# An antibody Fv against the acidic helices of a P-II protein

One glutamate stands out from a helix of the gammaproteobacterial nitrogen regulatory protein P-II, and the starting antibody curls its CDR-H2 loop around it, offering a run of backbone hydrogen bonds. Nothing here has been assayed: the structures and all effects on binding are a model's predictions.

Target: MKHKATLLSIMTEKVFEENILEVLEQEGAKGYTIFEGGGNGSFHLHPAQHASMVDEFRIVKIEVIVLSTDTANKIAKRLMEECFNEQPGIVSLSDVQIFRAQKF

Starting Fv: VH: QVQLVQSGAEVKKPGASVKVSCKASGYTGKFGATHWVRQAPGQGLEWMGRIYLHSGRIKYAPRLQDRVTMTRDTSTSTVYMELSSLRSEDTAVYYCARDLSIKTGGMEVWGQGTTVTVSS VL: DVVMTQSPLSLPVTLGQPASISCKSSQSLLYYYSFNFLNWFQQRPGQSPRRLIYKVSKLDSGVPDRFSGSGSGTDFTLKISRVEAEDVGVYYCMQGFLNFPTFGQGTRLEIK

Predicted complex (target, then binder):
Amino acid sequence: MKHKATLLSIMTEKVFEENILEVLEQEGAKGYTIFEGGGNGSFHLHPAQHASMVDEFRIVKIEVIVLSTDTANKIAKRLMEECFNEQPGIVSLSDVQIFRAQKF
Amino acid sequence: QVQLVQSGAEVKKPGASVKVSCKASGYTGKFGATHWVRQAPGQGLEWMGRIYLHSGRIKYAPRLQDRVTMTRDTSTSTVYMELSSLRSEDTAVYYCARDLSIKTGGMEVWGQGTTVTVSS
Amino acid sequence: DVVMTQSPLSLPVTLGQPASISCKSSQSLLYYYSFNFLNWFQQRPGQSPRRLIYKVSKLDSGVPDRFSGSGSGTDFTLKISRVEAEDVGVYYCMQGFLNFPTFGQGTRLEIK
């Protein structure tokens, strides 16, 4: 049976990972997955041109699925206001359908 | 405003352990790590580690990682630092300090300090 | 470990005169989009440390404007334009961005 949910996708630098996770945990969004990677963006001065960067400068993508749209919007608002208003970071929300709601 | 209140002074013998608490009170709608920093008599500040109250993620100073343990209790907004196998050189004032915002670079609020004396 | 080196370690100053404290890091703190996470702390006698300045040059709330910070990369400076009696204490620089926080040795400011 399909269930409606919201996927939060958070892209930022590795150095901010723990602060993002603290916000997620505080808001009860505990089922997140972290992907590490490098990137090459539109920032010509961005250290990402050094694809073998040290841990603190890598890009991370944090994904978490929440069942409540209100929770998703609250988290996104907090991240933009508390974390990303002066530092680089992207939060996106996607509507999804999931088959395992009982874990959320 | 956030206040950090630490547990009281302790006198310990070499080889014992000490556990210091740090309770946050006041308006705390913000996130952040809680750090432990110690200061031996007449000496500078030494970072010991940090813990996040909600995620429980921890980082210890490499020189202390074998002897320090940090825990937390989210229901009371309290973090703990335990230092084992105490030596006389562990005599110091132990401070907790908390980040209130990623914007400002951390350690915005400090506890009053806890004096730990290690003597035979 | 990022080593933070302060000079001088002892700084006697006449009331009303300027004071300047240097802090040098063993690694550049100038990273992504030119951010420097270099903070300055004051510890008055018998008190806990208090943050004065964050991100090199930004004053914390309630800190008098006679305090200023400057620098970039590896070299940073804290200045007090006119030292007052309440400024007695030890001043520490700290970097909190690379790996884990590290403090300078401290600079003891005294009125002579």
């Amino acid at each position: 049976m399909k269930h409606k949910a919201t996927l939060l996708s958070i892209m930022t630098e590795k150095v901010f990972e723990e602060n993002i996770l603290e916000v997620l945990e505080q808001e009860g969004a505990k089922g997140y997955t972290i992907f590490e990677g490098g990137g090459n963006g539109s920032f010509h001065l961005h250290p990402a041109q050094h694809a073998s960067m040290v841990d603190e400068f890598r890009i991370v993508k944090i994904e978490v699925i929440v069942l409540s749209t209100d929770t998703a919007n609250k988290i996104a608002k907090r991240l933009m206001e508390e974390c990303f208003n002066e530092q680089p970071g992207i939060v996106s929300l996607s509507d999804v359908q999931i088959f395992r709601a009982q874990k959320f | 405003q956030v206040q950090l209140v630490q547990s009281g002074a302790e006198v310990k013998k070499p080889g014992a352990s000490v556990k210091v608490s740090c309770k946050a009170s006041g308006y705390t709608g913000k996130f952040g790590a809680t750090h432990w920093v110690r200061q031996a008599p007449g000496q500078g500040l030494e970072w010991m580690g940090r813990i996040y109250l909600h995620s429980g993620r921890i980082k210890y100073a490499p020189r202390l990682q074998d002897r320090v343990t940090m825990t937390r209790d989210t229901s009371t907004s309290t973090v703990y630092m335990e230092l084992s196998s105490l030596r006389s050189e562990d005599t110091a004032v132990y401070y907790c300090a908390r980040d209130l915002s990623i914007k400002t670079g951390g350690m915005e609020v400090w506890g009053q300090g806890t004096t730990v004396t290690v003597s035979s | 470990d990022v080593v933070m080196t302060q000079s001088p370690l002892s700084l006697p100053v006449t009331l009303g005169q300027p004071a300047s404290i240097s802090c040098k890091s063993s690694q550049s703190l100038l990273y992504y989009y030119s951010f420097n996470f270099l903070n300055w702390f004051q510890q008055r006698p018998g008190q806990s440390p208090r943050r004065l300045i964050y991100k090199v040059s930004k004053l914390d709330s309630g800190v008098p404007d006679r305090f200023s910070g400057s620098g970039s990369g590896t070299d940073f400076t804290l200045k007090i334009s006119r030292v007052e009696a309440e400024d007695v204490g030890v001043y520490y620089c700290m970097q909190g961005f690379l790996n884990f926080p590290t403090f300078g040795q401290g600079t003891r400011l005294e009125i002579k």

Antibody residues carry H: or L: for the heavy or light chain, and target residues have no prefix. Numbering is sequential along each chain.

That glutamate is Glu22. Nearby, H:Arg50 forms a salt bridge with Glu18, and H:Tyr52 lies across Glu18, Asn19 and Glu22. CDR-H1 and CDR-H3 reach a second helix at Glu82 and Cys83, while the light chain covers Glu13, Val15 and neighbouring loops. This Fv is our first working design.

## 1. H:Ser101Leu

Predicted affinity increases with H:Ser101Leu, which enters the working design. The serine in CDR-H3 has no steady partner, whereas leucine rests against Val23 and Glu82 and makes a backbone hydrogen bond to Asn19. H:Lys30 also reaches Glu82, though H:Ile102 leaves Asn19. The larger nonpolar side chain probably fills space between the helices.

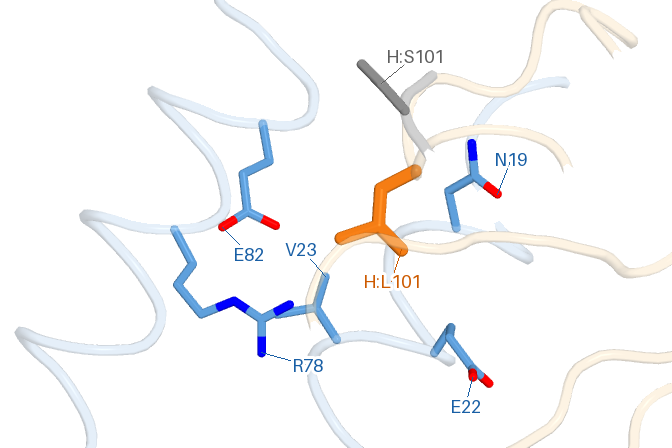
H:Ser101Leu, with the old side chain gray, the new one orange, and target residues including Asn19, Val23 and Glu82 blue. Here and below, any dashes link polar atoms that lie close in one sampled model; the text counts only contacts that most of the models share.

## 2. L:Tyr32Val

L:Tyr32Val leaves predicted affinity about level and is not kept. This CDR-L1 tyrosine contacts Glu13, Phe43, His44 and Pro88 and hydrogen-bonds to the target backbone, while valine meets only His46. The ring's contacts seem to be worth less than they look.

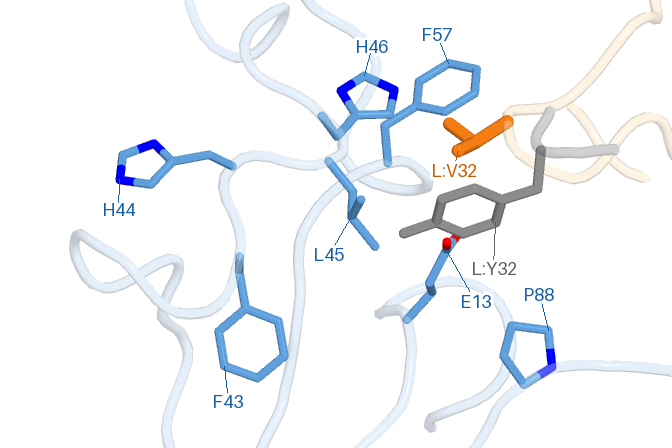
L:Tyr32Val beside Glu13, Phe43, His44, His46 and Pro88.

## 3. H:Lys30Gly/H:Leu53Pro/H:Ser55Leu

The H:Lys30Gly/H:Leu53Pro/H:Ser55Leu candidate is predicted to bind much as before, so the working design stands. H:Leu55 trades serine's side-chain hydrogen bond to Glu22 for packing against Glu18 and Leu21. Glycine gives up lysine's contact with Glu82, and proline, like the leucine it replaces, only grazes Glu22. The pose shifts, and gains and losses may cancel.

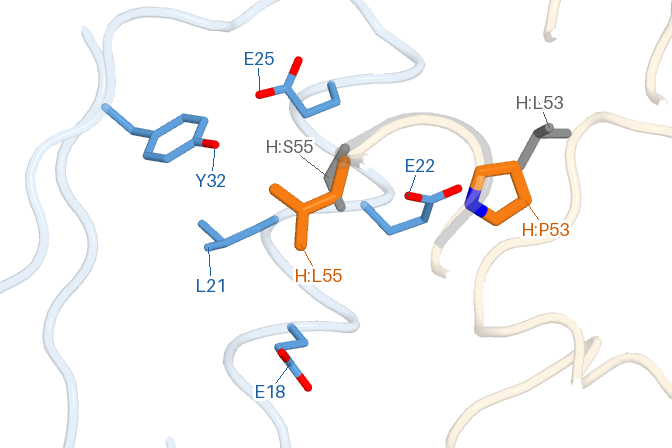
H:Ser55Leu and H:Leu53Pro with Glu18, Leu21, Glu22 and Glu25.

## 4. H:Arg57Phe

With H:Arg57Phe, predicted affinity decreases sharply, and arginine stays. In CDR-H2 it lies against Leu21, but the phenylalanine variant cannot be placed reliably, so there are no new contacts to read. Losing a flexible, positive side chain near Glu17 and Glu18 is a plausible cause.

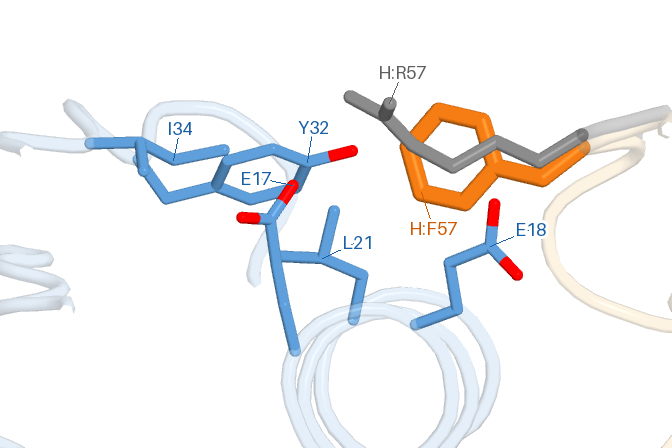
H:Arg57Phe laid onto the earlier pose, near Glu17, Glu18 and Leu21.

## 5. L:Tyr32His

L:Tyr32His makes little difference to predicted binding and is set aside. Histidine hydrogen-bonds to Glu13 but lacks tyrosine's contacts with Phe43, His44 and Pro88. Together with the valine result, this suggests a permissive position.

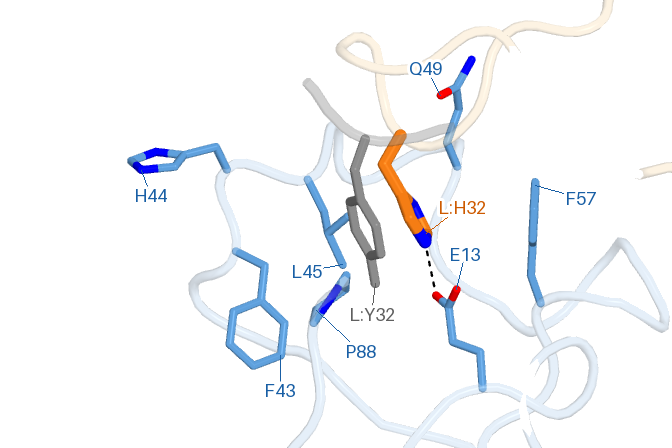
L:Tyr32His among Glu13, Phe43, His44 and Pro88.

## 6. H:Tyr52Phe/H:Ser55Leu/H:Ile102Arg

The Fv carrying H:Tyr52Phe/H:Ser55Leu/H:Ile102Arg is predicted to bind better and becomes the working design. Phenylalanine stays on Glu18 and Glu22 but lets go of Asn19. Leucine spreads over Glu18, Leu21 and Glu25, preserving the backbone bond to Glu22. In CDR-H3, arginine exchanges isoleucine's contact with Gln87 for packing and a backbone-to-backbone hydrogen bond at Glu82.

Elsewhere, H:Arg57 moves from Leu21 to a salt bridge with Glu18, and L:Tyr54 gains a hydrogen bond to Glu86. Extra positive charge should suit this acidic surface, but no substitution can take the credit alone, and H:Ser55Leu also appears in the neutral third candidate.

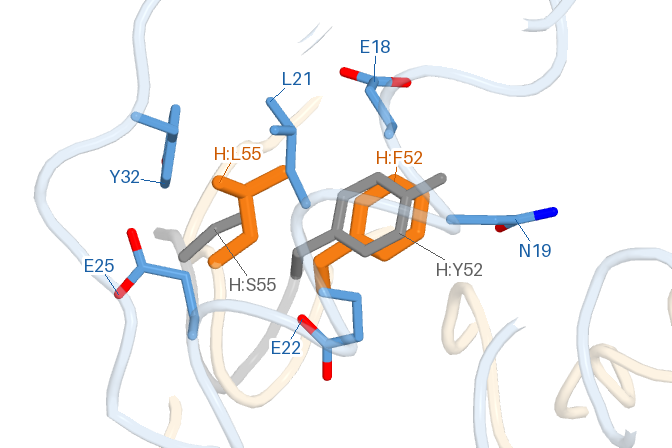
H:Ser55Leu and H:Tyr52Phe with Glu18, Asn19, Leu21, Glu22 and Glu25.

## 7. H:Lys30Asp

Predicted affinity holds steady with H:Lys30Asp, which is not adopted. The CDR-H1 lysine now only brushes Arg78 and Glu82, and aspartate settles against Glu82. Since the charge can be reversed without evident cost, it probably matters little here.

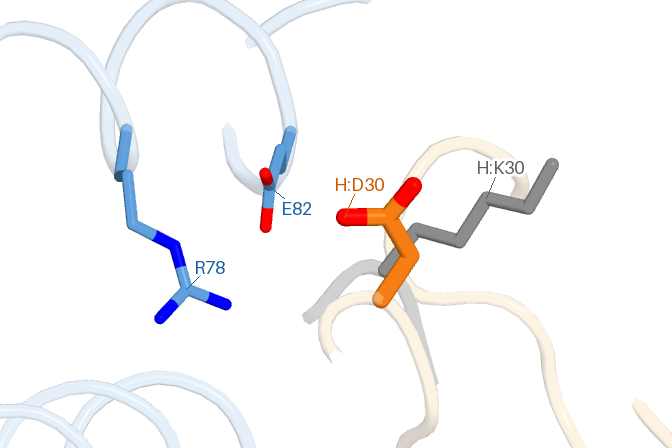
H:Lys30Asp beside Arg78 and Glu82.

## 8. H:Thr28Tyr

H:Thr28Tyr is predicted to bind about equally well, and threonine remains. Both side chains merely skim Gln26, so the ring apparently finds little to hold at this edge of CDR-H1. H:His54 loses a side-chain hydrogen bond to Glu22 with no clear penalty.

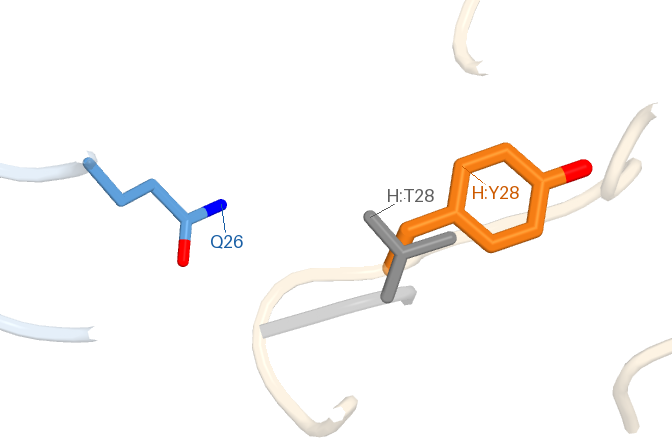
H:Thr28Tyr next to Gln26.

## 9. H:Gly29Trp/H:Leu101Gln/L:Leu30Tyr

Combining H:Gly29Trp/H:Leu101Gln/L:Leu30Tyr decreases predicted affinity greatly, and the candidate is dropped. Glycine's backbone bond to Arg78 disappears, as does the packing of H:Leu101 against Asn19, Glu82 and Cys83. None of the new residues finds a lasting partner, although L:Leu30 has none to lose. The pose shifts and H:His54 loses its hydrogen bonds to Glu22. Either the bulky tryptophan or the polar glutamine could be responsible, but the substitutions are not separated.

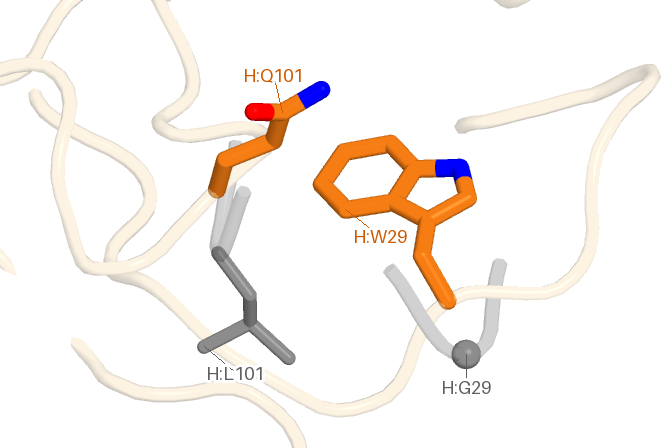
H:Leu101Gln and H:Gly29Trp, with the old binder laid onto the new pose and no target residue near enough to draw.

## 10. L:Leu30Asp

L:Leu30Asp has no appreciable effect on predicted affinity and is left behind. Leucine makes no consistent target contact, and aspartate scarcely reaches His50, as one might expect of a peripheral CDR-L1 position.

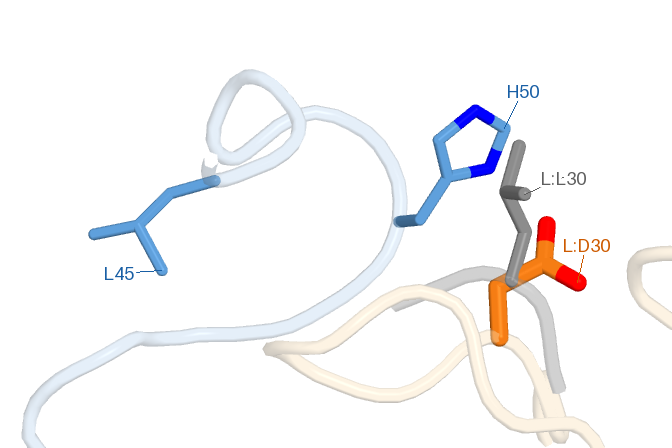
L:Leu30Asp with Leu45 and His50.

## 11. H:Leu55Asn

The single substitution H:Leu55Asn gives an Fv predicted to bind far worse, so leucine is retained. Leucine covers Leu21 and the flanking Glu18 and Glu25, whereas the asparagine variant yields no trustworthy pose. Lost nonpolar packing may contribute, but polarity alone is an incomplete explanation, because serine serves here in earlier designs. Perhaps asparagine reproduces neither leucine's packing nor serine's hydrogen bond to Glu22.

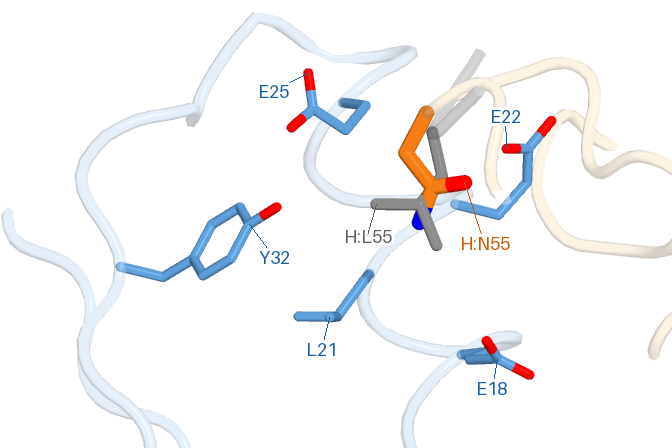
H:Leu55Asn laid onto the earlier pose, beside Glu18, Leu21, Glu22 and Glu25.

## 12. H:Lys30Gly/L:Phe35Tyr

Together, H:Lys30Gly/L:Phe35Tyr increase predicted affinity, and both join the working design. Glycine replaces lysine's glancing contacts with a backbone hydrogen bond to Glu82. Tyrosine just reaches Glu13 and Phe16, where phenylalanine has no stable contact. Backbone bonds also form from H:Leu53 to Glu22 and H:Thr104 to Glu86, while that from H:Gly29 to Arg78 is lost. Glycine's flexibility may help its loop settle, but it is also part of the neutral third candidate, so the gain belongs to the pair.

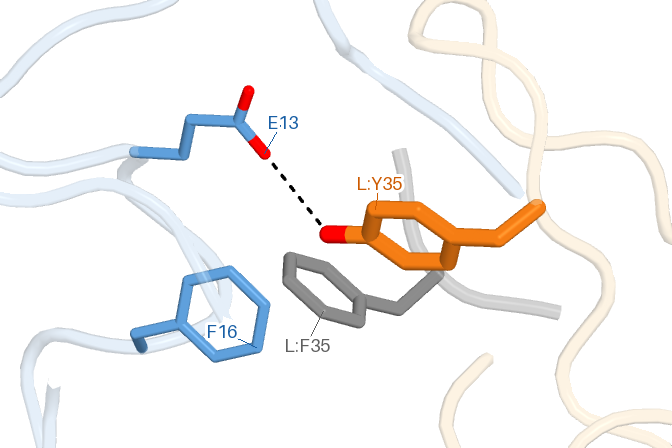
L:Phe35Tyr near Glu13 and Phe16, with the old binder laid onto the new pose.

## 13. L:Tyr32Ser/L:Phe97Gly

Predicted binding is essentially unchanged by L:Tyr32Ser/L:Phe97Gly, and neither is carried forward. The tyrosine, by now against Phe57, gives way to a serine that hardly meets Glu13. In CDR-L3, glycine abandons phenylalanine's packing with Val15 and Phe16. The contacts do not explain why removing both rings costs so little.

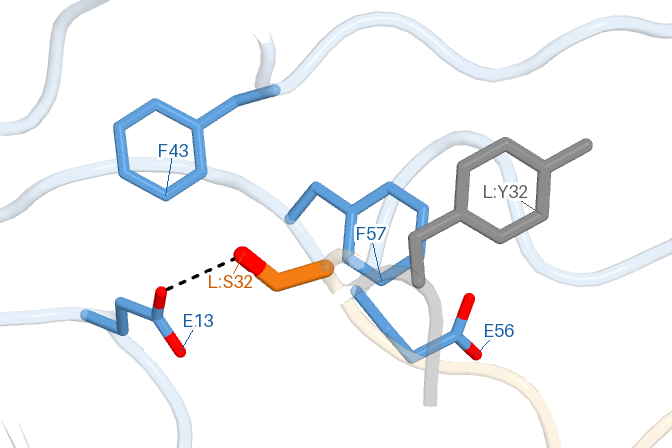
L:Tyr32Ser with Glu13, Phe43, Glu56 and Phe57.

## 14. H:Phe52Ser/H:Leu55Ile/L:Tyr54Phe

A large decrease in predicted affinity follows H:Phe52Ser/H:Leu55Ile/L:Tyr54Phe, leaving the working design as it is. Serine hydrogen-bonds to Glu22 but sacrifices the ring's packing there and on Glu18. Isoleucine keeps leucine's partners, while the framework phenylalanine loses tyrosine's hydrogen bond and packing with Glu86. The pose moves, and the H:Arg57 salt bridge to Glu18 breaks. The missing ring and hydroxyl are natural suspects, though isoleucine's branching could also matter.

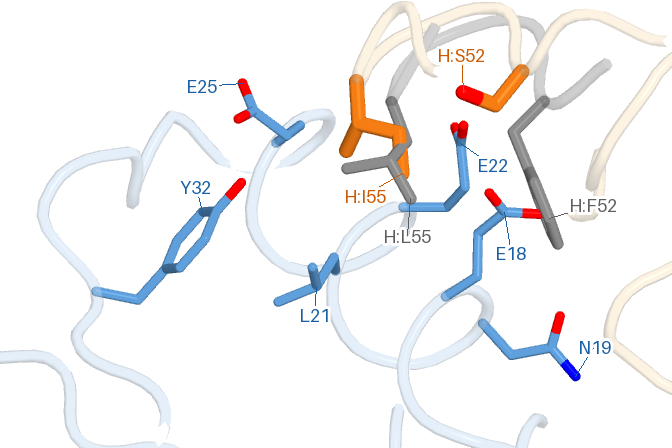
H:Leu55Ile and H:Phe52Ser with Glu18, Leu21, Glu22 and Glu25.

## 15. H:Gly30Lys/H:Leu101Ser

H:Gly30Lys/H:Leu101Ser restores two starting residues, is predicted to bind much worse, and is discarded. Lysine lacks glycine's backbone bond to Glu82, and serine only grazes that residue where leucine spans Asn19, Glu82 and Cys83. In the shifted pose, H:Thr104 and L:Tyr54 release Glu86, which pairs with L:Lys55 instead. The result agrees with the first candidate on the value of leucine, without isolating glycine's share.

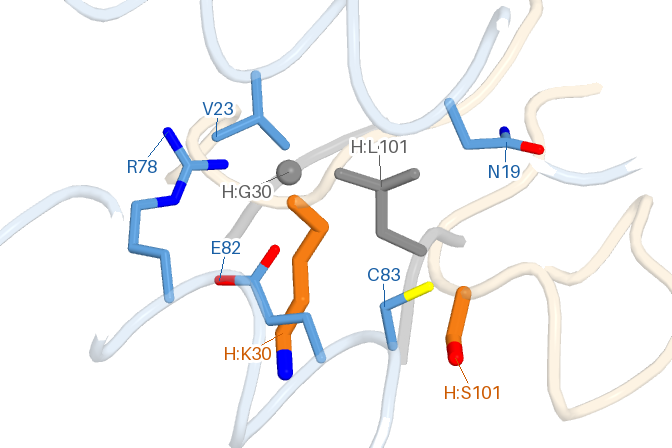
H:Leu101Ser and H:Gly30Lys with Asn19, Val23, Arg78, Glu82 and Cys83.

## The resulting design

The best design is candidate 12, which carries H:Lys30Gly/H:Tyr52Phe/H:Ser55Leu/H:Ser101Leu/H:Ile102Arg/L:Phe35Tyr. It is predicted to bind far better than the starting Fv, with a confidently modelled interface.

Final Fv: VH: QVQLVQSGAEVKKPGASVKVSCKASGYTGGFGATHWVRQAPGQGLEWMGRIFLHLGRIKYAPRLQDRVTMTRDTSTSTVYMELSSLRSEDTAVYYCARDLLRKTGGMEVWGQGTTVTVSS VL: DVVMTQSPLSLPVTLGQPASISCKSSQSLLYYYSYNFLNWFQQRPGQSPRRLIYKVSKLDSGVPDRFSGSGSGTDFTLKISRVEAEDVGVYYCMQGFLNFPTFGQGTRLEIK

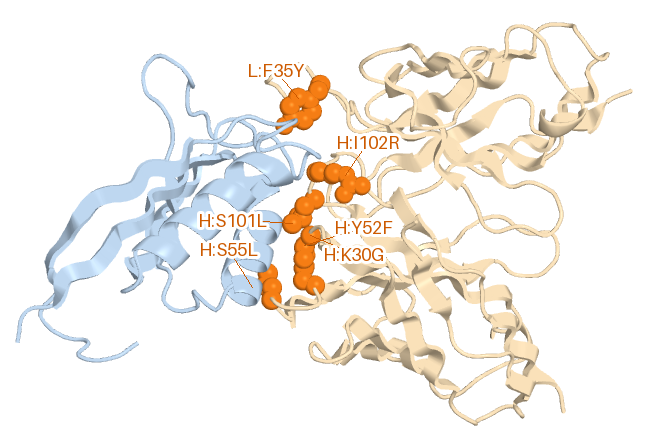
The final complex, with the target pale blue, the binder pale orange, and side chains that differ from the start as orange spheres.

## What this target wants

The predictions favor a heavy chain that holds both helices. On the first, the CDR-H2 backbone cups Glu22, supported by an aromatic ring at H:52, leucine at H:55, and arginines at H:50 and H:57 facing Glu18. Between the helices they favor leucine at H:101, the only gain traced to a single substitution. Backbone bonds from H:Gly30 and H:Arg102 to Glu82, and the L:Tyr54 hydrogen bond to Glu86, accompany better predicted binding, though that evidence comes from combinations.

The clearest things to avoid are phenylalanine at H:57 and asparagine at H:55. Serine or glutamine at H:101 and serine at H:52 also feature in poorly predicted combinations. By contrast, H:28, L:32 and L:97 tolerate the substitutions tried. Overall, the models favor nonpolar packing along the helices, with backbone hydrogen bonds and arginines to meet the glutamates.